# Mutating a nanobody against an Acidihalobacter ACT domain protein

The starting design is a 126-residue nanobody (VHH) directed at an ACT domain-containing protein from Acidihalobacter. Every structure and binding change described here is computed, not measured.

Target sequence: MNHELQIIARPQTGALERILRTLRVRGFEVQRMHADFDTARERFHLGVWLQGERAPDVLERQLLRLAEVETVLAVHASTRSAAV

Starting design: QVQLVESGGGLVQAGGSLRLSCAASGNISSEYAMGWYRQTPGSQRELVATIRAEHRDSAGNTNYVDSVKGRFTISGDNAKNTVYLQMSSLKPEDTAVYYCNLWGREPSGRRFEMYWGQGTQVTVSS

Predicted structure:
Amino acid sequence: MNHELQIIARPQTGALERILRTLRVRGFEVQRMHADFDTARERFHLGVWLQGERAPDVLERQLLRLAEVETVLAVHASTRSAAV
Amino acid sequence: QVQLVESGGGLVQAGGSLRLSCAASGNISSEYAMGWYRQTPGSQRELVATIRAEHRDSAGNTNYVDSVKGRFTISGDNAKNTVYLQMSSLKPEDTAVYYCNLWGREPSGRRFEMYWGQGTQVTVSS
């Protein structure tokens, strides 16, 4: 199954590696990833598209255990436009 | 395209309480998070609390910074796209501008964006 996960985190040393390790340990493979740094707010926005057998709700709780992770959203539709 | 309207700030004595409100309007995606950040002069905005805008009542739909746990409660009304921050046992170090935030998919693209309100001042006097 394919999932979209959107993450806001503080850019601390090793944060991206810890996020990616959490995904791998939970049995998800990253198919696509997009990262942007918001320099003014010292946050990075990470979008990951995952393949895995389990519901991503467990990932939300596990990622929020990381001190640098502020918000996690599991998006259920692979592509959804709110207006067009 | 998302508008955020904050209210409820003000001056309060230490130990007091305030309730902040933030209503979101505009083109809001079906999956989004809202929350509160705060900022003092000379510092970056810091997270206070977030809540995912889903119909779950579990503890997993909120997140708090450690310094406010047990004193602040974030809650939401998904039908109104509104969040509240109940602030209790206020301390002088809680003095800051509090900003409402919405993080959701922008209408014309596939990217998530952070939208911000104008901020509301909270001042806690000793």
């Amino acid at each position: 199954m394919n999932h979209e996960l959107q993450i806001i985190a503080r850019p601390q040393t090793g944060a991206l590696e810890r996020i990616l390790r959490t995904l791998r340990v939970r049995g998800f493979e990253v198919q696509r990833m997009h990262a942007d740094f918001d320099t003014a707010r010292e946050r990075f926005h990470l979008g990951v598209w995952l393949q895995g057998e389990r519901a991503p709700d467990v990932l939300e709780r596990q990622l929020l255990r990381l001190a640098e992770v502020e918000t996690v959203l599991a998006v259920h539709a692979s592509t959804r436009s709110a207006a067009v | 395209q998302v508008q955020l309207v904050e209210s409820g700030g003000g001056l309060v004595q230490a130990g007091g309480s305030l309730r902040l409100s933030c209503a979101a309007s505009g083109n809001i995606s079906s999956e989004y998070a809202m929350g509160w950040y705060r900022q003092t002069p000379g510092s970056q905005r810091e997270l206070v609390a977030t809540i995912r805008a889903e119909h779950r009542d579990s503890a997993g739909n909120t997140n708090y910074v450690d310094s406010v746990k047990g004193r602040f409660t974030i809650s939401g009304d998904n039908a109104k796209n509104t969040v509240y921050l109940q602030m209790s046992s206020l301390k002088p170090e809680d003095t800051a501008v509090y900003y409402c935030n919405l993080w959701g998919r922008e209408p014309s693209g596939r990217r998530f964006e952070m939208y911000w309100g104008q901020g509301t001042q909270v001042t806690v006097s000793s």

Residues are numbered sequentially along each chain, not by an antibody scheme.

The binder lies across the target's strands. In its CDR3, W103, F112 and M114 cover a patch that includes target Q6, I8, H45, L73 and V75, while R105 and R111 form salt bridges with target E4 and D36. E31 of CDR1 rests on target V75, and R52 of CDR2 pairs with E60 on a target helix. The framework also takes part, meeting target R41, E42, R43 and E70.

Each mutation is made in the binder and compared with the running best, initially the starting design.

## W103F

Does the W103F variant bind the target less well than the running best?

Prediction: No, it binds better and becomes the running best.

The CDR3 tryptophan touches target Q6, I7, I8, T71 and L73. Phenylalanine keeps only Q6 and I8, while binder E31 gains contact with target H76. An improvement with less packing at the mutated site suggests that tryptophan is too bulky to seat comfortably.

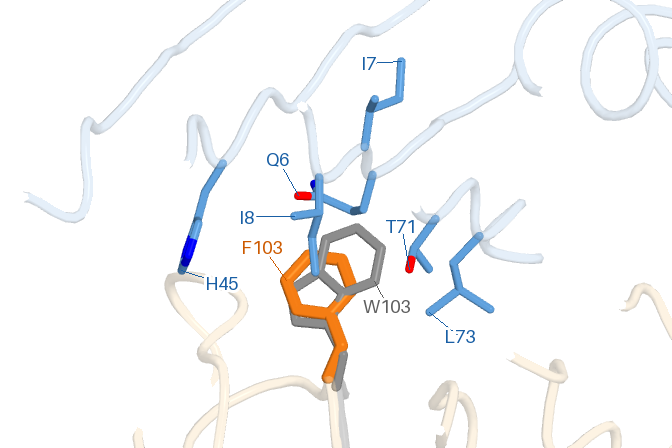
W103F beside target Q6, I8 and L73, with the old side chain gray, the new one orange and target residues blue. The close-ups each come from a single predicted structure, whose polar contacts are dashed; a bond that most other predictions lack is treated as absent in the text.

## H55Q

Would H55Q hurt the binder's grip on the target?

Prediction: No, binding should hold about steady.

Neither histidine nor glutamine makes a lasting target contact from this CDR2 position, so there is little to gain or lose. The running best keeps H55.

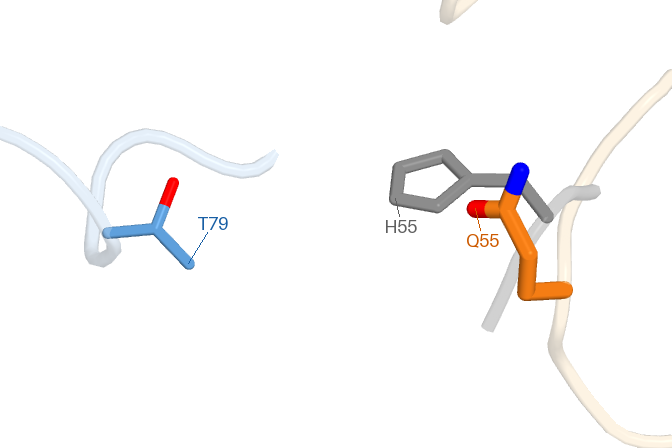
H55Q with target T79.

## R105H

Where does the R105H variant stand relative to the running best in binding the target?

Prediction: Behind it, so R105 stays.

This CDR3 arginine forms a salt bridge with target E4, despite lying near the positive target R80. Histidine, shorter and mostly uncharged, makes no steady contact. Losing the bridge probably costs more than relieving the repulsion saves.

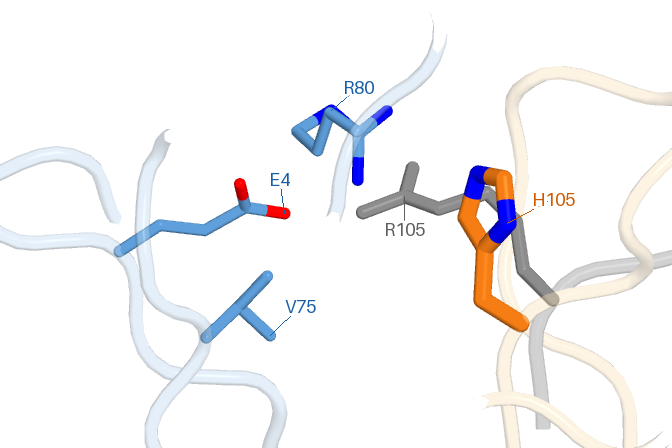
R105H with target E4, V75 and R80.

## E31L

Assume E31L is introduced. Is binding expected to drop?

Prediction: Yes, sharply, and the mutation is discarded.

The CDR1 glutamate lies against target V75 and H76 and hydrogen-bonds to T79 and the H76 backbone. Leucine's side chain cannot make those bonds, and its branched shape may fit poorly. The variant has no reliable modelled placement, so the cause remains uncertain.

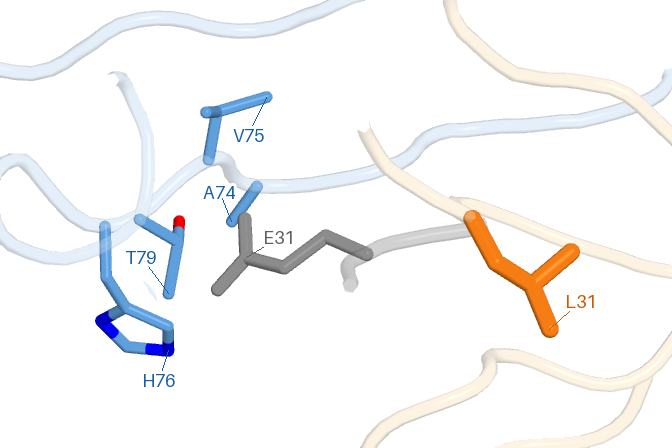
E31L laid onto the earlier design's pose, with target V75, H76 and T79.

## F103L

Does the F103L variant bind less well than the running best?

Prediction: No, it binds far better and takes over as the running best.

Leucine keeps phenylalanine's contacts with target Q6 and I8 and adds H45. Elsewhere, binder Y37 meets target R43, and binder Q44 and R111 hydrogen-bond to target R10 and H34, respectively. Binder N63 lets go of target L64 and E70. A smaller hydrophobic side chain seems to let the whole binder settle differently against the strands.

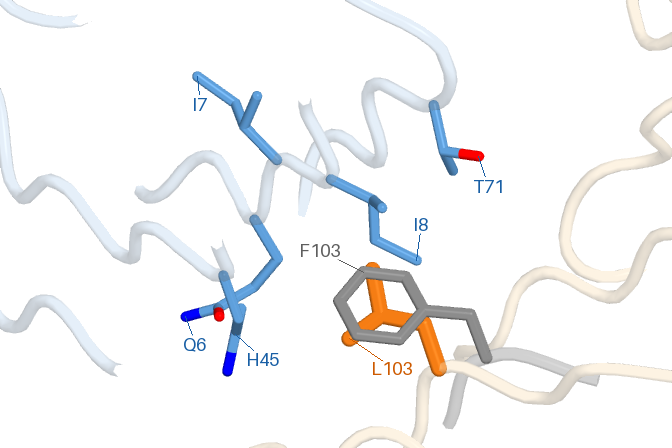
F103L with target Q6, I8 and H45.

## R111Y

Would R111Y loosen the binder's hold?

Prediction: Yes, it would weaken binding, so R111 is retained.

The CDR3 arginine forms a salt bridge with target D36 and both touches and hydrogen-bonds to H34. Tyrosine, being neutral, keeps only the packing on H34. Binder E31 also loses target H76, and binder Q44 its bond to target R10, so the cost may extend beyond the missing charge.

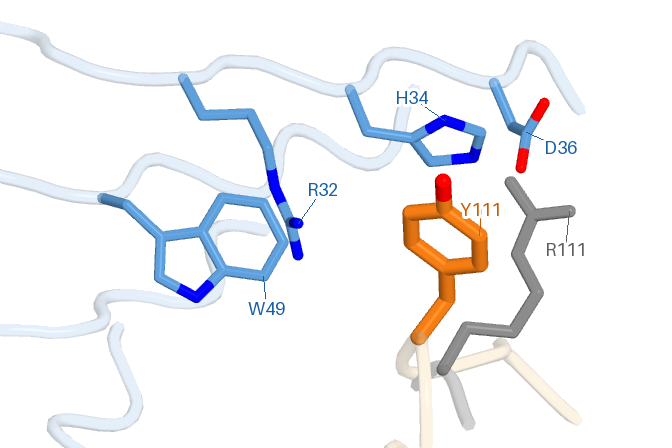
R111Y with target H34 and D36.

## M114P

How does the M114P variant compare with the running best?

Prediction: It falls far behind and is set aside.

The CDR3 methionine stretches across target I8, R43 and H45. With proline, the binder has no convincing docked position. The short ring probably cannot span that surface, and it may also distort the binder's backbone.

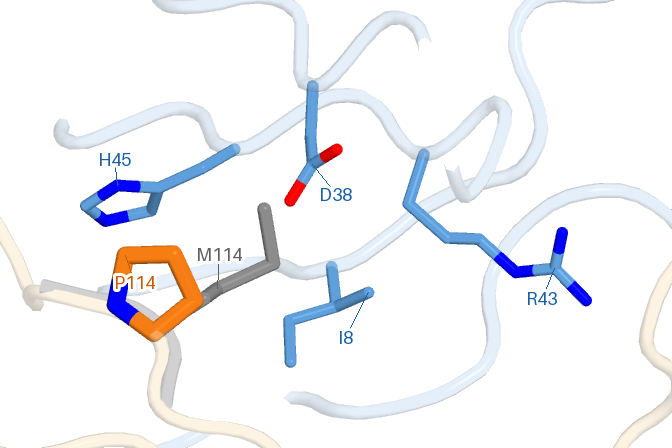
M114P superimposed on the earlier design's pose, with target I8, R43 and H45.

## F112W

Suppose F112W is made. Is binding predicted to drop?

Prediction: Yes, it drops, and F112 remains.

This CDR3 phenylalanine lies on target Q6, L73 and V75. Tryptophan keeps all three, adds H45 and hydrogen-bonds to target E4, while binder R111 loses its hydrogen bond to target H34. The contacts do not readily explain the decline, though the larger ring may strain the fit.

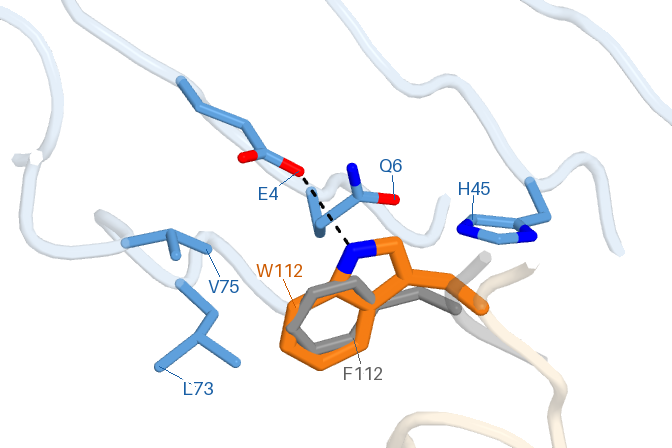
F112W with target E4, Q6, H45, L73 and V75.

## M114W

Does the M114W variant bind less well than the running best?

Prediction: Yes, much less well, and it is not kept.

Methionine's slim chain can bend to follow target I8, R43 and H45. Tryptophan is also hydrophobic, but broad and rigid, and it leaves the complex without a dependable arrangement. Shape is the likely obstacle.

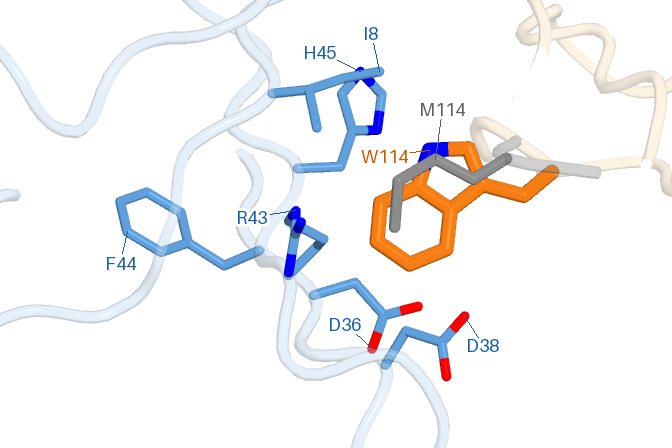
M114W with target I8, R43 and H45.

## R52F

Would R52F hurt the binder's grip?

Prediction: Yes, it would weaken binding severely, so R52 stays.

The CDR2 arginine forms a salt bridge with E60 on the target helix. Phenylalanine offers that acid no partner, and the variant cannot be placed with confidence. The charge pair plausibly anchors this side of the interface.

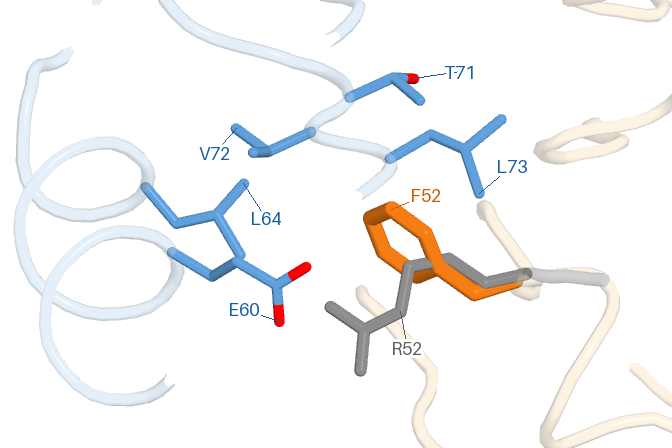
R52F laid onto the earlier design's pose, with target E60, L64 and L73.

## E31P

Where does the E31P variant stand against the running best?

Prediction: Ahead of it, making this the new running best, with P31 and L103.

Proline gives up glutamate's packing and hydrogen bond at target H76, keeps V75 and adds L73. Binder E54 gains a hydrogen bond to the backbone of target A74. Meanwhile, binder R105 and R111 lose their salt bridges, and R111 its bond to target H34.

Since leucine fares badly here, hydrophobicity alone is an unlikely explanation. Proline's compact ring may suit the nonpolar surface while stiffening CDR1.

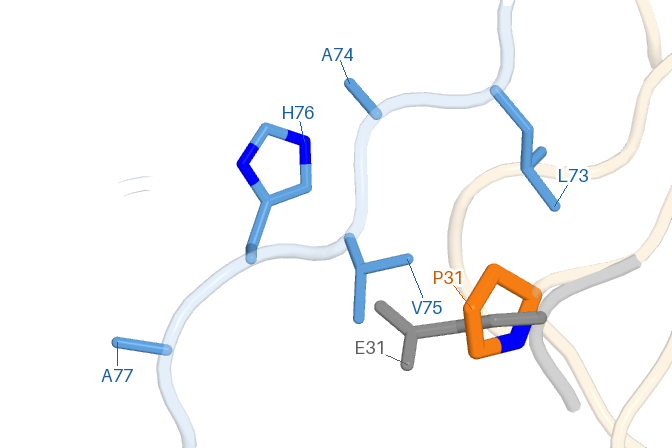
E31P with target L73, A74, V75 and H76.

## L103F

Assume L103F is introduced alongside P31. Is binding expected to drop?

Prediction: Yes, steeply, so L103 is retained.

Leucine now touches target Q6, I8, H45 and L73. Phenylalanine trades H45 for I7 and T71, and the salt bridges of binder R105 and R111 return. However, binder P31 loses target L73 and binder Y37 loses target R43. The ring appears to push the binder back toward its earlier seating, and the restored bridges do not compensate.

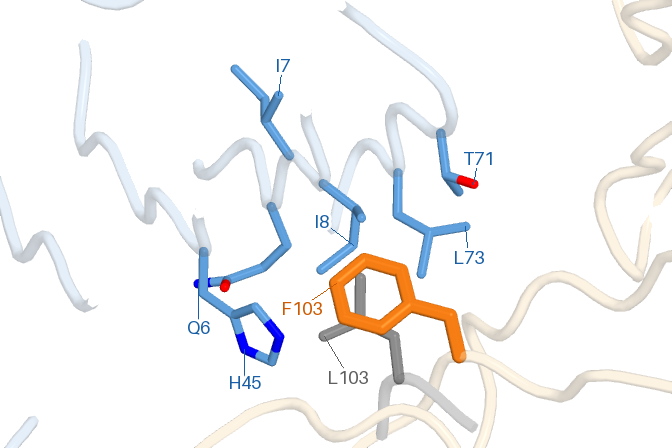
L103F with target Q6, I7, I8, H45, T71 and L73.

## E54S

Does the E54S variant bind less well than the running best?

Prediction: No, about as well, and the running best keeps E54.

The CDR2 glutamate hydrogen-bonds to the backbone of target A74 but sits near the like-charged target E60. Serine has neither interaction. The lost bond and the relieved repulsion may cancel, or both may matter little.

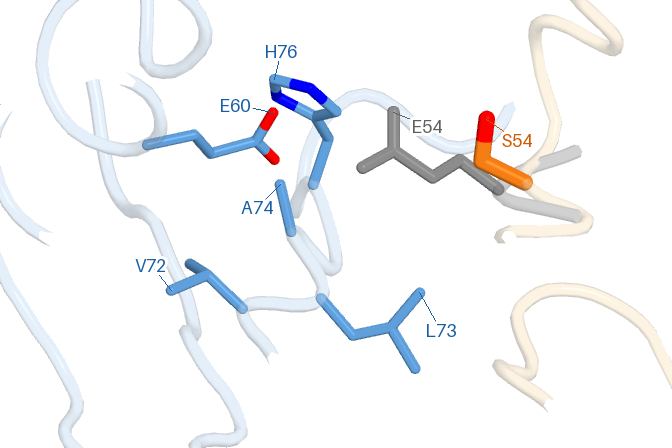
E54S with target E60 and A74.

## M114E

Would M114E weaken the binder's hold?

Prediction: Yes, binding would weaken, so M114 stays.

Glutamate keeps the contact with target I8 and forms a salt bridge with R43, but gives up methionine's packing on R43 and H45. Binder Y37 gains a hydrogen bond to target R43, while binder R45 loses its backbone bond to that residue and binder E54 its bond to target A74. An unbranched chain seems to fit, but the new charge pair apparently cannot replace methionine's nonpolar coverage.

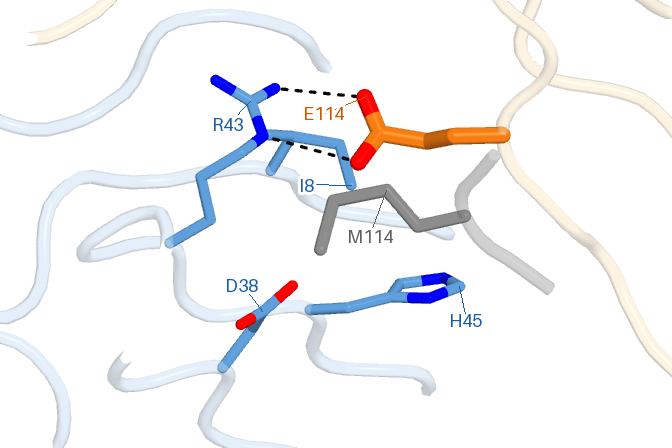
M114E with target I8, R43 and H45.

## H55S

How does the H55S variant compare with the running best?

Prediction: It is roughly level and is not adopted.

Serine, like histidine and glutamine, makes no stable contact with the target. This CDR2 position appears to lie outside the working interface.

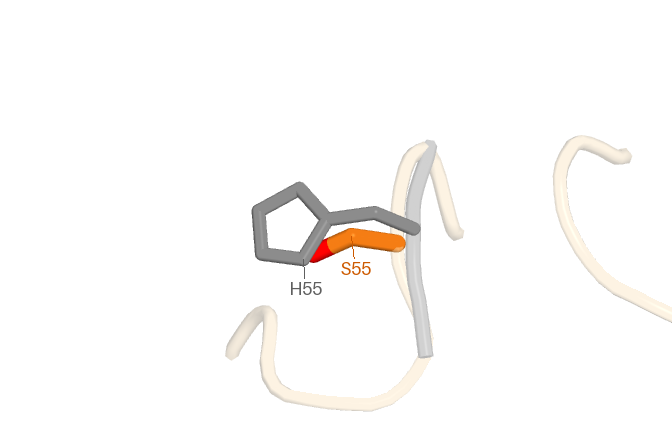
H55S, with no target residue close enough to be drawn.

## M114L

Suppose M114L is made. Is binding predicted to drop?

Prediction: Yes, drastically, and the mutation is discarded.

Leucine resembles methionine in size and hydrophobicity, yet yields no trustworthy model of the complex. Its branched, shorter chain may be unable to thread along target I8, R43 and H45. That fits the other variants here, among which unbranched glutamate does the least harm.

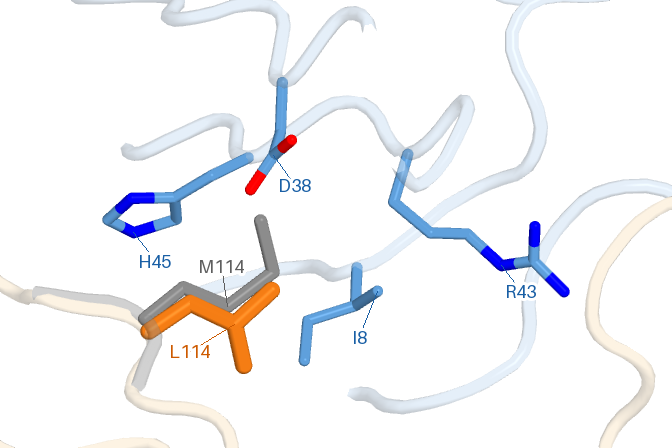
M114L superimposed on the earlier design's pose, with target I8, R43 and H45.

## Y32D

Does the Y32D variant bind less well than the running best?

Prediction: Yes, far less well, so Y32 remains.

This CDR1 tyrosine only grazes target L73, yet with aspartate the binder finds no well-defined position. So slight a contact does not explain the loss. Tyrosine may support the binder's own loops, or a charge may be unwelcome beside the nonpolar L73.

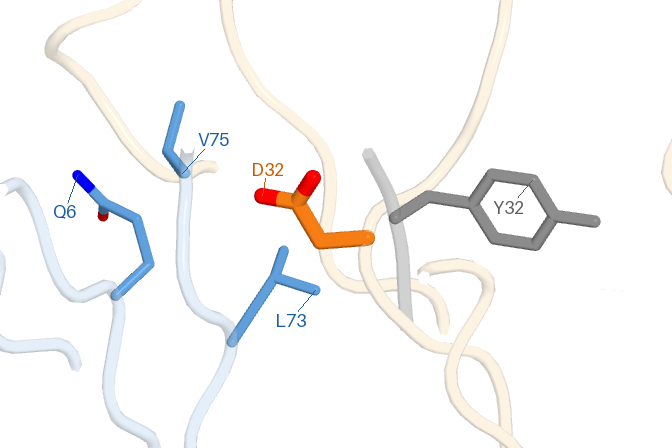
Y32D laid onto the earlier design's pose, with target Q6, L73 and V75.

## P31I

Would P31I hurt the binder's grip?

Prediction: Yes, it would weaken binding greatly, and P31 is kept.

Proline nestles against target L73 and V75. Isoleucine might seem suited to those neighbours, but, like leucine, it leaves the binder's placement unresolved. Both results suggest that this site needs proline's shape or backbone restraint more than a branched hydrophobic group.

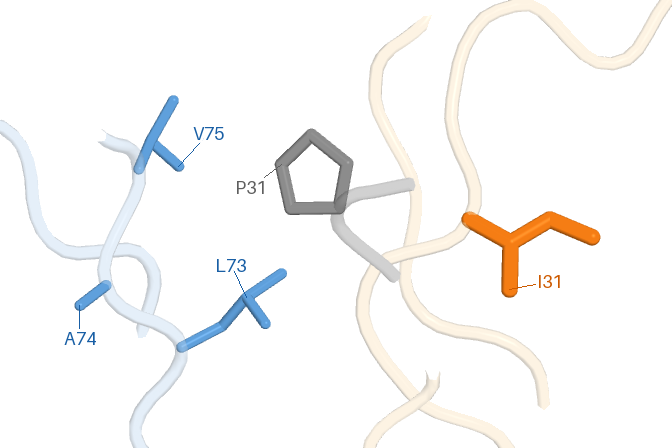
P31I superimposed on the earlier design's pose, with target L73, A74 and V75.

## F112Q

Where does the F112Q variant stand relative to the running best?

Prediction: Far behind it, so F112 stays.

Phenylalanine covers target Q6, L73 and V75. Glutamine is polar and lacks that flat nonpolar face, and no credible complex emerges. Together with the milder loss for tryptophan, this points to a preference for an aromatic ring of modest size.

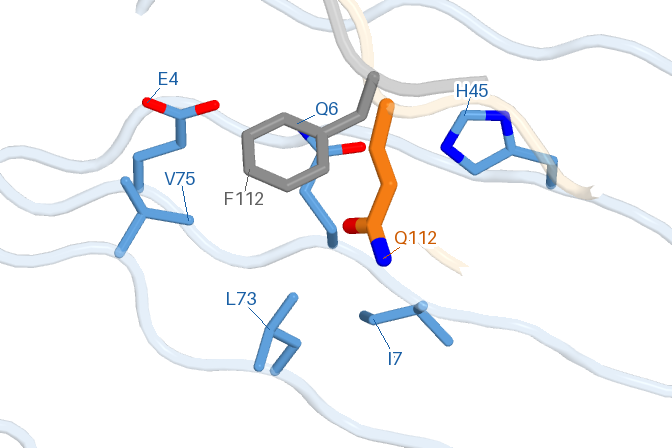
F112Q laid onto the earlier design's pose, with target Q6, L73 and V75.

## The overall best design

The best design carries E31P + W103L. It is predicted to bind far better than the starting design, although confidence in its modelled interface is only moderate.

Final sequence: QVQLVESGGGLVQAGGSLRLSCAASGNISSPYAMGWYRQTPGSQRELVATIRAEHRDSAGNTNYVDSVKGRFTISGDNAKNTVYLQMSSLKPEDTAVYYCNLLGREPSGRRFEMYWGQGTQVTVSS

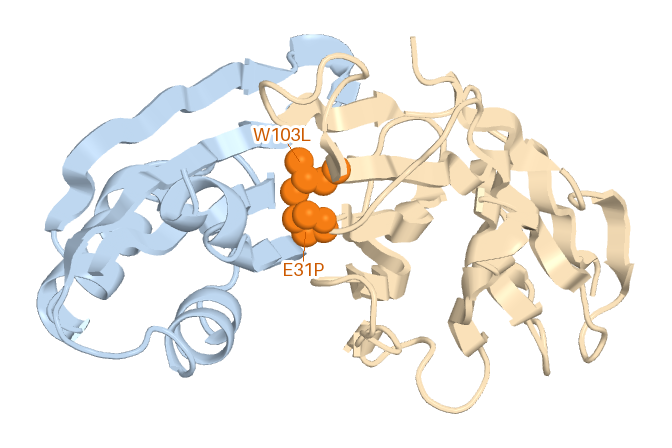
The whole final complex, with the target pale blue, the binder pale orange and the side chains that differ from the start as orange spheres.

## What this target wants from a binder

The predictions favor closely fitted nonpolar side chains on the target's strands. At binder position 103, leucine suits target Q6, I8, H45 and L73 better than either aromatic tried. Position 112 favors phenylalanine over target Q6, L73 and V75, and position 114 a flexible, unbranched methionine along target I8, R43 and H45. Position 31 favors proline against target L73 and V75.

Around that core, the predictions support keeping binder R52 for its salt bridge with target E60, and binder Y32 despite its slight contact. Binder R105 and R111 are preferred to the replacements tried, although their salt bridges are absent from the final model. Framework residues Y37, Q44, R45, L47 and W116 also meet the target but are untested. Binder positions 54 and 55 tolerate the polar replacements tried.

The changes to avoid, by these predictions, are extra bulk at binder positions 103, 112 and 114, leucine or isoleucine at 31, aspartate at 32, phenylalanine at 52, glutamine at 112, and proline, leucine or glutamate at 114. Additional contacts are a poor guide on this surface, where the fit of each side chain appears to matter more.